Biochemist: Which surface does this minibinder cover? Its target is a bacterial protein containing a transcriptional coactivator p15 (PC4) C-terminal domain.

Target sequence: MSSTVEDLTIHYEEDGQIIVKELDKEVLTKGAWTTIMFRYQQLDRKTEEYGKDMYTIRRFRKMKGEYRPQSKFNISSPAQARKIIDALEGWLKDVEE

Starting binder: GPDILGGFDFSEIREAAKKMSEEELRKYARSILRQAAKQGDKELVIELQLLFLAALAGNPDDYELVQ

This is the structural model for those sequences.
């Protein structure tokens, strides 16, 4: 369990091999409730190559000095990310200022 | 159920959302979010919003509540 936001990661290795390769980390909200977006790639075990960019939004609740996972929102491709961006942009057009 | 937060069964909501048209889903989301907002728990509302965003983007299983 991580006690600092800086230590929160999705990087994962198994037997010295990187399975989930963390490429970028963007802290969206920091506090008792912390939201972080990661850009990553997964090892494709068939080809032994890293696949396409993937994204995940992870939310954490800080309890007793530790960040506990609360939820995950996975965005499995750049195309899916584009759909989410377009939806948000459409909704934001109705917001003044 | 293991996916209950603030009295809302996220698994039940997810399964219901899978059976809805986009119009039905938007109406359902407004109803659920209004109920959740009455509790004054901003974080509960955010979690529900994320579930409905995943559903509206075509796959409610892209959201996971961790228990």
């Amino acid at each position: 369990m991580s006690s600092t936001v800086e230590d929160l990661t999705i990087h994962y290795e198994e037997d010295g091999q990187i399975i989930v390769k963390e490429l970028d980390k963007e802290v969206l909200t920091k506090g008792a409730w912390t939201t972080i977006m990661f850009r990553y790639q997964q090892l494709d075990r068939k080809t032994e190559e890293y696949g396409k960019d993937m994204y995940t939004i992870r939310r954490f609740r800080k309890m007793k000095g530790e960040y506990r996972p609360q939820s995950k929102f996975n965005i499995s491709s750049p195309a899916q990310a584009r759909k989410i961006i377009d939806a948000l942009e459409g909704w934001l057009k109705d917001v003044e200022e | 159920g293991p996916d209950i937060l603030g009295g809302f069964d996220f698994s039940e909501i997810r399964e219901a959302a899978k059976k809805m048209s986009e119009e039905e889903l938007r109406k359902y989301a407004r109803s659920i979010l209004r109920q959740a907002a009455k509790q004054g728990d901003k974080e509960l509302v955010i979690e529900l919003q994320l579930l409905f965003l995943a559903a509206l983007a075509g796959n409610p299983d892209d959201y996971e509540l961790v228990q």

Structural biologist: It covers strands bearing the target's Trp33, Arg59 and Pro69 through Asn74, plus a helix bearing Gln80, Ile84 and Trp91. The binder uses its third helix and a short strand flanked by loops. All structures and binding outcomes here are computational predictions, not experimental measurements.

Biochemist: With that binder as the baseline, what would you expect from mutating its leucine 53 to isoleucine and valine 66 to histidine?

Structural biologist: Probably much weaker binding, with no reliable pose. Leu53 normally rests against target Phe73 and Trp91, and Val66 lies along target Pro69 through Lys72. Isoleucine branches closer to the helix backbone, and histidine is larger and more polar than valine, so either could spoil the fit.

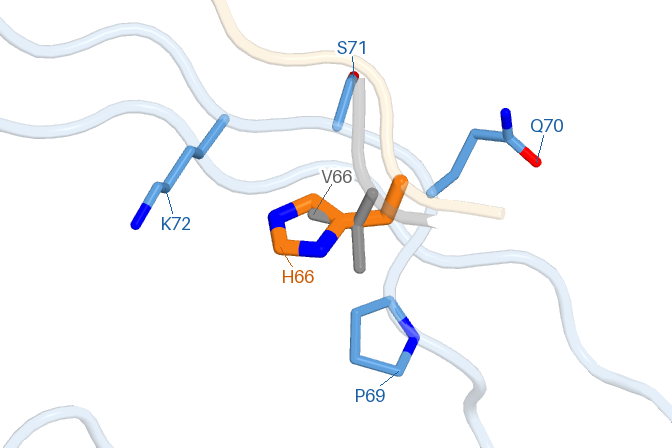
Valine 66 to histidine beside target Pro69, Gln70, Ser71 and Lys72, with the old side chain gray, the new one orange and target residues blue. Here and below, any dashes link polar atoms that lie close in one sampled model; only those that persist from model to model count as bonds in the text.

Biochemist: Does a variant with leucine 50 to phenylalanine and glutamate 64 to aspartate gain or lose affinity?

Structural biologist: It loses predicted affinity. In the helix, Phe50 retains leucine's contact with target Phe73 and also reaches target Ile57 and Arg59. In the strand, the shorter Asp64 keeps its backbone hydrogen bond to target Lys72 but stops packing against it. I can't separate the two effects.

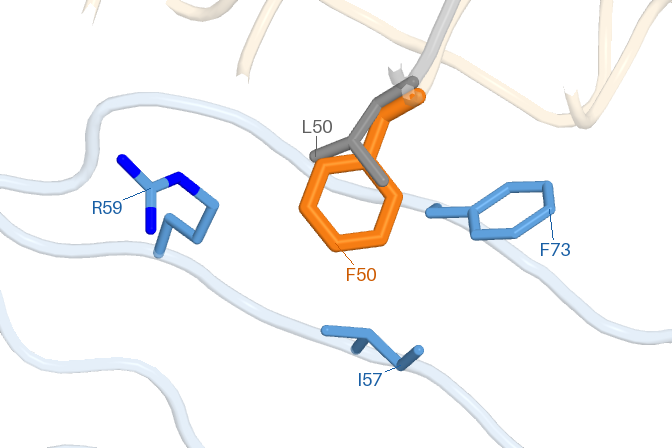
Leucine 50 to phenylalanine, with target Ile57, Arg59 and Phe73.

Biochemist: True or false: glutamate 47 to aspartate with alanine 54 to glycine would outperform the baseline.

Structural biologist: False, it is predicted to fall far short and has no dependable pose. Glu47 forms a salt bridge with target Arg59 and a hydrogen bond to Ser71, while Ala54 touches target Phe73. Both replacements are shorter and less favorable in a helix, so either might contribute.

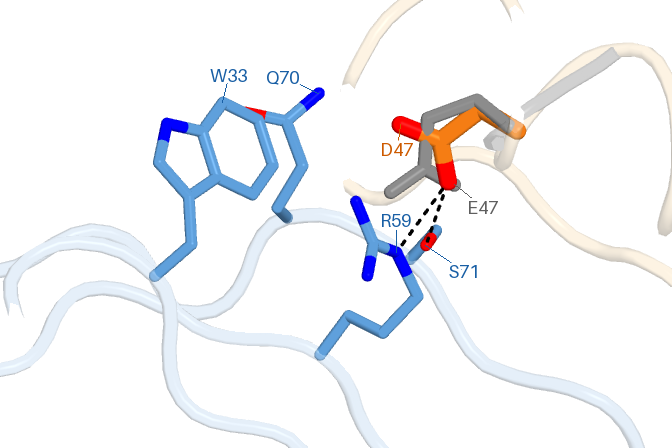
Glutamate 47 to aspartate, with target Trp33, Arg59, Gln70 and Ser71.

Biochemist: What should leucine 53 to tyrosine do to binding?

Structural biologist: Probably weaken it greatly. The model can no longer place the binder with confidence. I infer that the space by target Phe73 and Trp91 suits leucine's shape better than a rigid ring with a hydroxyl.

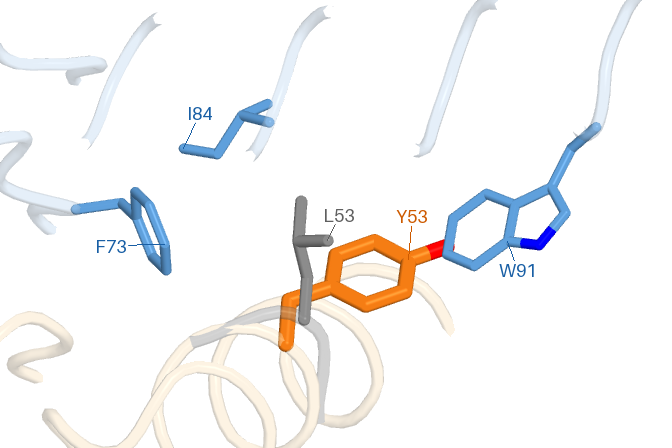
Leucine 53 to tyrosine, with target Phe73, Ile84 and Trp91.

Biochemist: Is affinity gained or lost with glutamate 43 to arginine and glutamate 64 to aspartate?

Structural biologist: Much is lost in the prediction, along with any convincing pose. The helix residue Glu43 leans on target Trp33 and pairs with Arg59. Arginine would put like charges together, a plausible penalty, although Asp64 may share the blame.

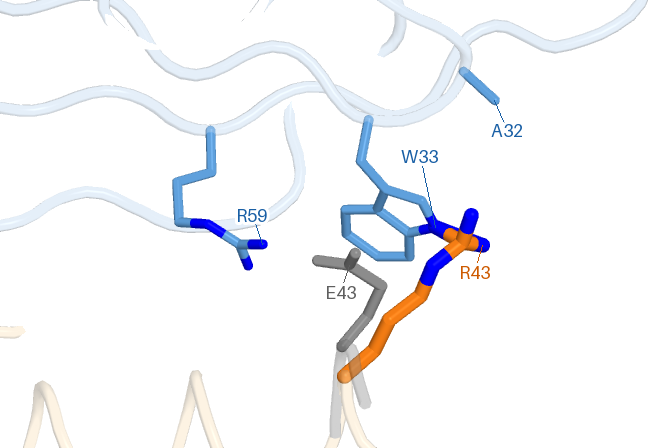
Glutamate 43 to arginine, with target Ala32, Trp33 and Arg59.

Biochemist: True or false: glutamate 43 to methionine plus tyrosine 63 to lysine would beat the baseline.

Structural biologist: False, it is expected to bind far less well, and its placement is uncertain. Methionine cannot replace the salt bridge to target Arg59, and lysine removes the ring that the binder's strand lays against target Ser71. Either loss could matter.

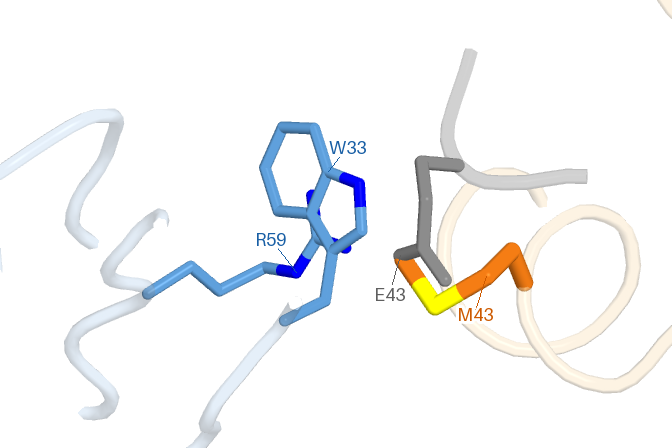
Glutamate 43 to methionine, with target Trp33 and Arg59.

Biochemist: What do you expect from glutamate 43 to glutamine with alanine 54 to glycine?

Structural biologist: Probably much stronger binding, so this variant becomes the baseline. Gln43 stays against target Trp33 and trades the salt bridge to Arg59 for a hydrogen bond. Gly54 only grazes target Phe73. A neutral amide may be easier to bury beside tryptophan, or losing the methyl may let the helix settle closer, but neither mutation can claim the credit alone.

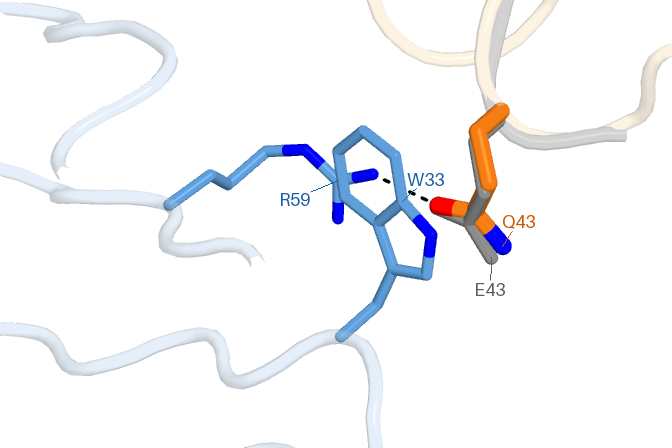
Glutamate 43 to glutamine, with target Trp33 and Arg59.

Biochemist: Does glutamate 47 to phenylalanine with leucine 65 to lysine gain or lose affinity?

Structural biologist: It loses heavily in the model, which finds no trustworthy pose. Phenylalanine cannot reproduce glutamate's polar bonds to target Arg59 and Ser71. Leu65, in the binder's strand, only brushes target Gln70 and Ser71, so I suspect position 47 more, without excluding the lysine.

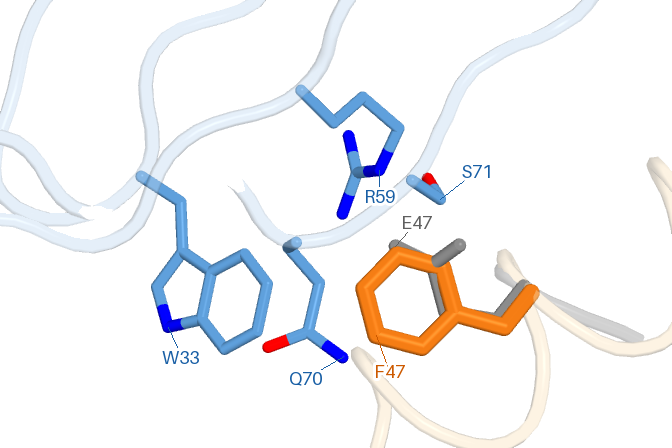
Glutamate 47 to phenylalanine, with the variant laid onto the earlier design's pose beside target Trp33, Arg59, Gln70 and Ser71.

Biochemist: True or false: leucine 5 to histidine with valine 66 to histidine would outperform the baseline.

Structural biologist: False, predicted binding is far weaker, with no settled pose. Both mutations put polar rings in place of hydrophobic loop residues. Val66 has broad contact with target Pro69 through Lys72, whereas Leu5 hardly reaches target Gln70, but this pairing can't apportion the damage.

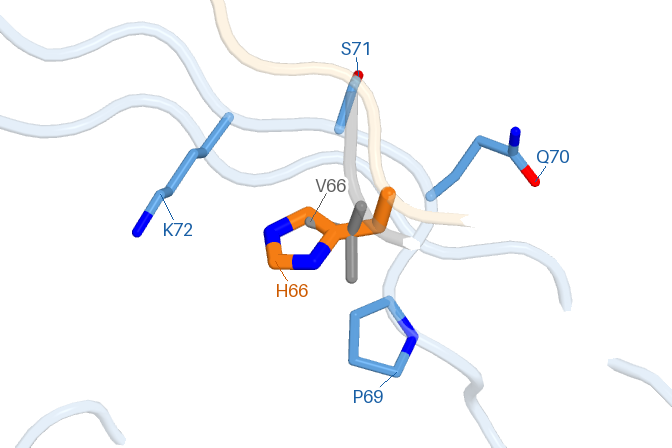
Valine 66 to histidine, with target Pro69, Gln70, Ser71 and Lys72.

Biochemist: How would glutamine 43 to threonine and leucine 53 to phenylalanine affect binding?

Structural biologist: They would probably weaken it sharply, and no reliable complex emerges. Threonine may be too short to match glutamine's hydrogen bond to target Arg59. In the baseline, Leu53 nestles among target Phe73, Ile84, Leu88 and Trp91, where a ring may fit poorly.

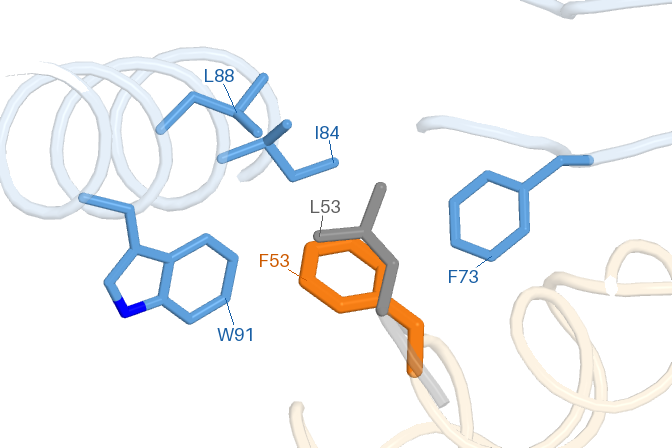
Leucine 53 to phenylalanine, with target Phe73, Ile84, Leu88 and Trp91.

Biochemist: Does leucine 53 to tryptophan gain or lose affinity?

Structural biologist: It loses a great deal of predicted affinity and cannot be confidently positioned. Tryptophan offers ample hydrophobic surface, so shape is the likelier problem. That reading also fits the variants carrying tyrosine, phenylalanine and isoleucine here, though the last two had accompanying mutations.

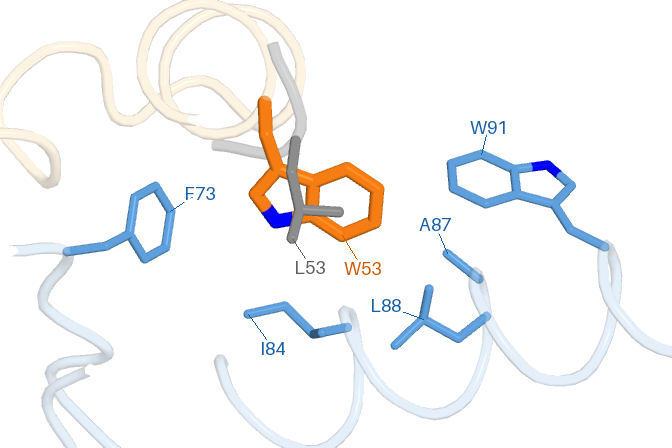
Leucine 53 to tryptophan, with target Phe73, Ile84, Ala87, Leu88 and Trp91.

Biochemist: True or false: valine 66 to histidine alone would beat the baseline.

Structural biologist: False, it is predicted to underperform. His66 still meets target Pro69 and Gln70, backbone hydrogen bond included, but lets go of Ser71 and Lys72. Binder Glu64 gains a salt bridge to target Lys72, while binder Tyr63 loses contact with target Phe73. Compact valine seems to fit better. Since the pose survives, His5 apparently deepened the earlier double mutant's loss.

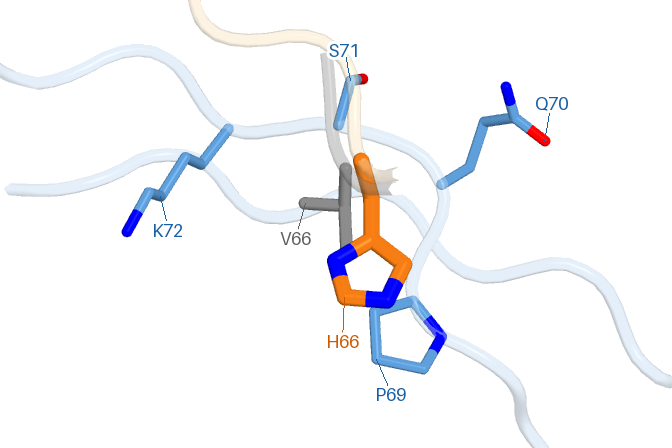
Valine 66 to histidine, with target Pro69, Gln70, Ser71 and Lys72.

Biochemist: What would you expect from isoleucine 46 to arginine?

Structural biologist: Probably weaker binding. From the helix, Ile46 presses against target Arg59, whereas Arg46 scarcely touches it, perhaps because the charges repel. Binder Leu50 picks up contact with that target arginine, apparently without making up the difference.

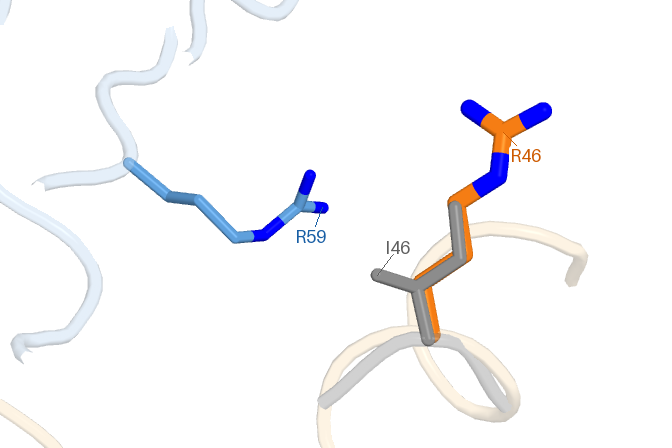
Isoleucine 46 to arginine, with target Arg59.

Biochemist: Does glutamate 47 to aspartate, by itself, gain or lose affinity?

Structural biologist: It loses computed affinity. Asp47 preserves the salt bridge to target Arg59 and the hydrogen bond to Ser71, but no longer packs against the arginine. Binder Tyr63 also comes away from target Phe73. Glutamate's extra methylene seems to matter alongside its charge.

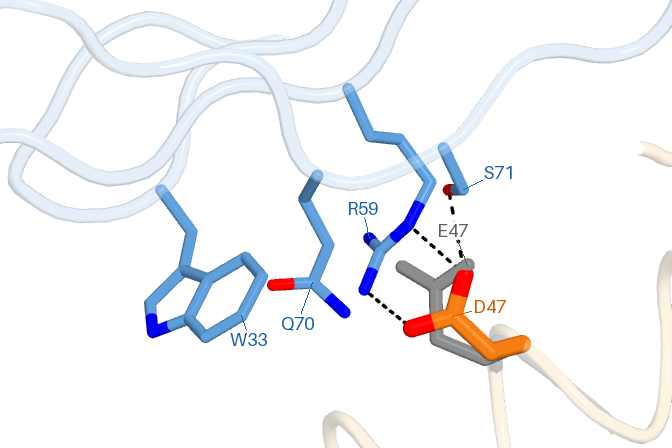
Glutamate 47 to aspartate, with target Trp33, Arg59, Gln70 and Ser71.

Biochemist: True or false: leucine 5 to glutamine would outperform the baseline.

Structural biologist: False, the prediction puts it far behind. Leucine's faint touch on target Gln70 gives way to no consistent contact, which is too little to explain the drop. Leu5 might support the binder's own fold, but that is conjecture.

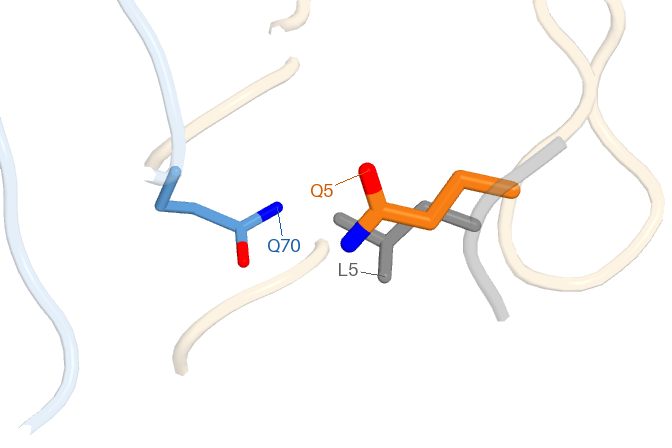
Leucine 5 to glutamine, with target Gln70.

Biochemist: What should tyrosine 63 to isoleucine do?

Structural biologist: Probably weaken binding greatly, leaving the pose unresolved. In the baseline, Tyr63 lies against target Ser71 and Phe73. Isoleucine suits a strand but, like the earlier lysine, lacks tyrosine's flat face, so the aromatic shape may be important.

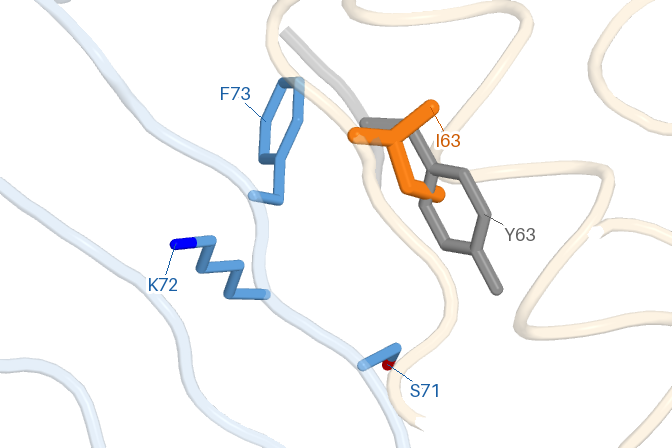
Tyrosine 63 to isoleucine, with target Ser71, Lys72 and Phe73.

Biochemist: Is affinity gained or lost with aspartate 62 to glutamine?

Structural biologist: Predicted affinity rises, making this the baseline. The loop residue keeps its packing against target Phe73 and Asn74 and its backbone hydrogen bond with Asn74. Gln62 adds another bond to that backbone, and both touches and hydrogen bonds to target Gln80. Its extra length and amide donor plausibly allow this, outweighing binder Tyr63's lost contact with target Phe73.

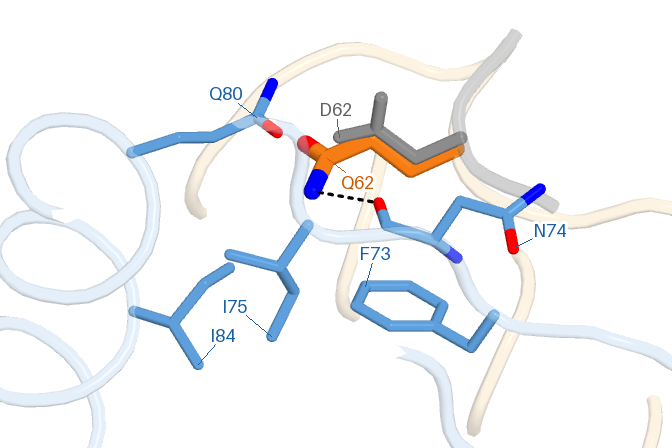
Aspartate 62 to glutamine, with target Phe73, Asn74, Ile75, Gln80 and Ile84.

Biochemist: True or false: glutamate 47 to methionine would beat the baseline.

Structural biologist: False, it is expected to bind far more weakly and has no credible pose. Methionine has comparable length but no carboxylate for target Arg59 and Ser71. Taken with the aspartate result, this suggests the position needs both charge and reach.

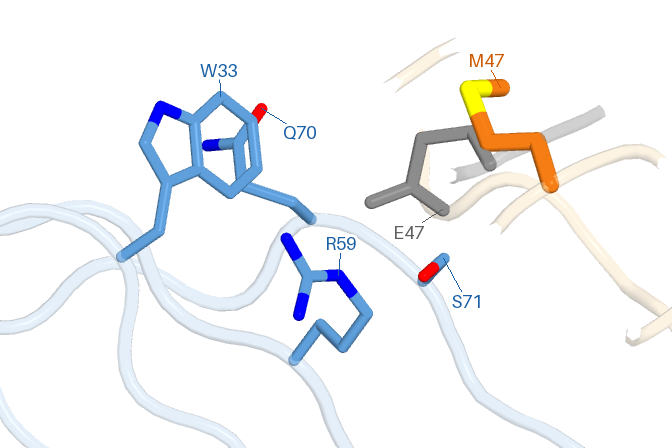
Glutamate 47 to methionine, with target Trp33, Arg59, Gln70 and Ser71.

Biochemist: Which design comes out best overall?

Structural biologist: The one carrying glutamate 43 to glutamine, alanine 54 to glycine and aspartate 62 to glutamine. Its interface is confidently modelled, and its predicted binding is far better than the starting binder's.

Final binder: GPDILGGFDFSEIREAAKKMSEEELRKYARSILRQAAKQGDKQLVIELQLLFLGALAGNPDQYELVQ

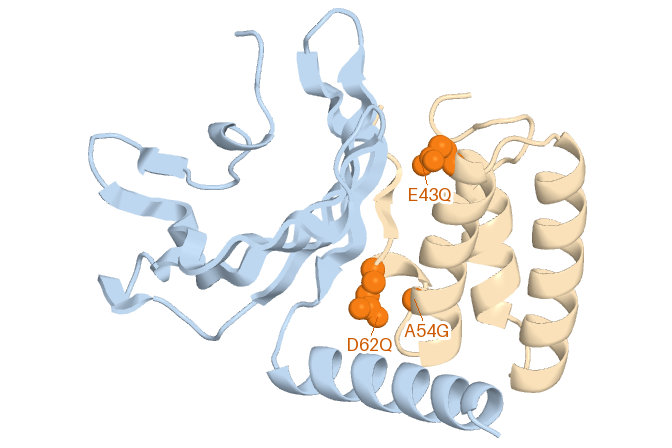
The whole final complex, with the target pale blue, the binder pale orange and side chains that differ from the start as orange spheres.

Biochemist: So what does this target want from a binder?

Structural biologist: Around target Arg59, the predictions favor a long acidic side chain at binder position 47, hydrophobic isoleucine at 46, and glutamine at 43 in combination with Gly54. The target's Phe73, Ile84 and Trp91 patch prefers leucine at 53, with binder Leu56 and Ala57 alongside. Along the target's strand, the binder's backbone hydrogen bonds at 62, 64 and 66 are best accompanied by a long amide at 62, tyrosine at 63 and compact valine at 66.

The predictions argue against aromatic rings at binder position 53, positive charge near target Arg59, a shortened or uncharged residue at 47, and polar replacements for binder Leu5, however peripheral it looks.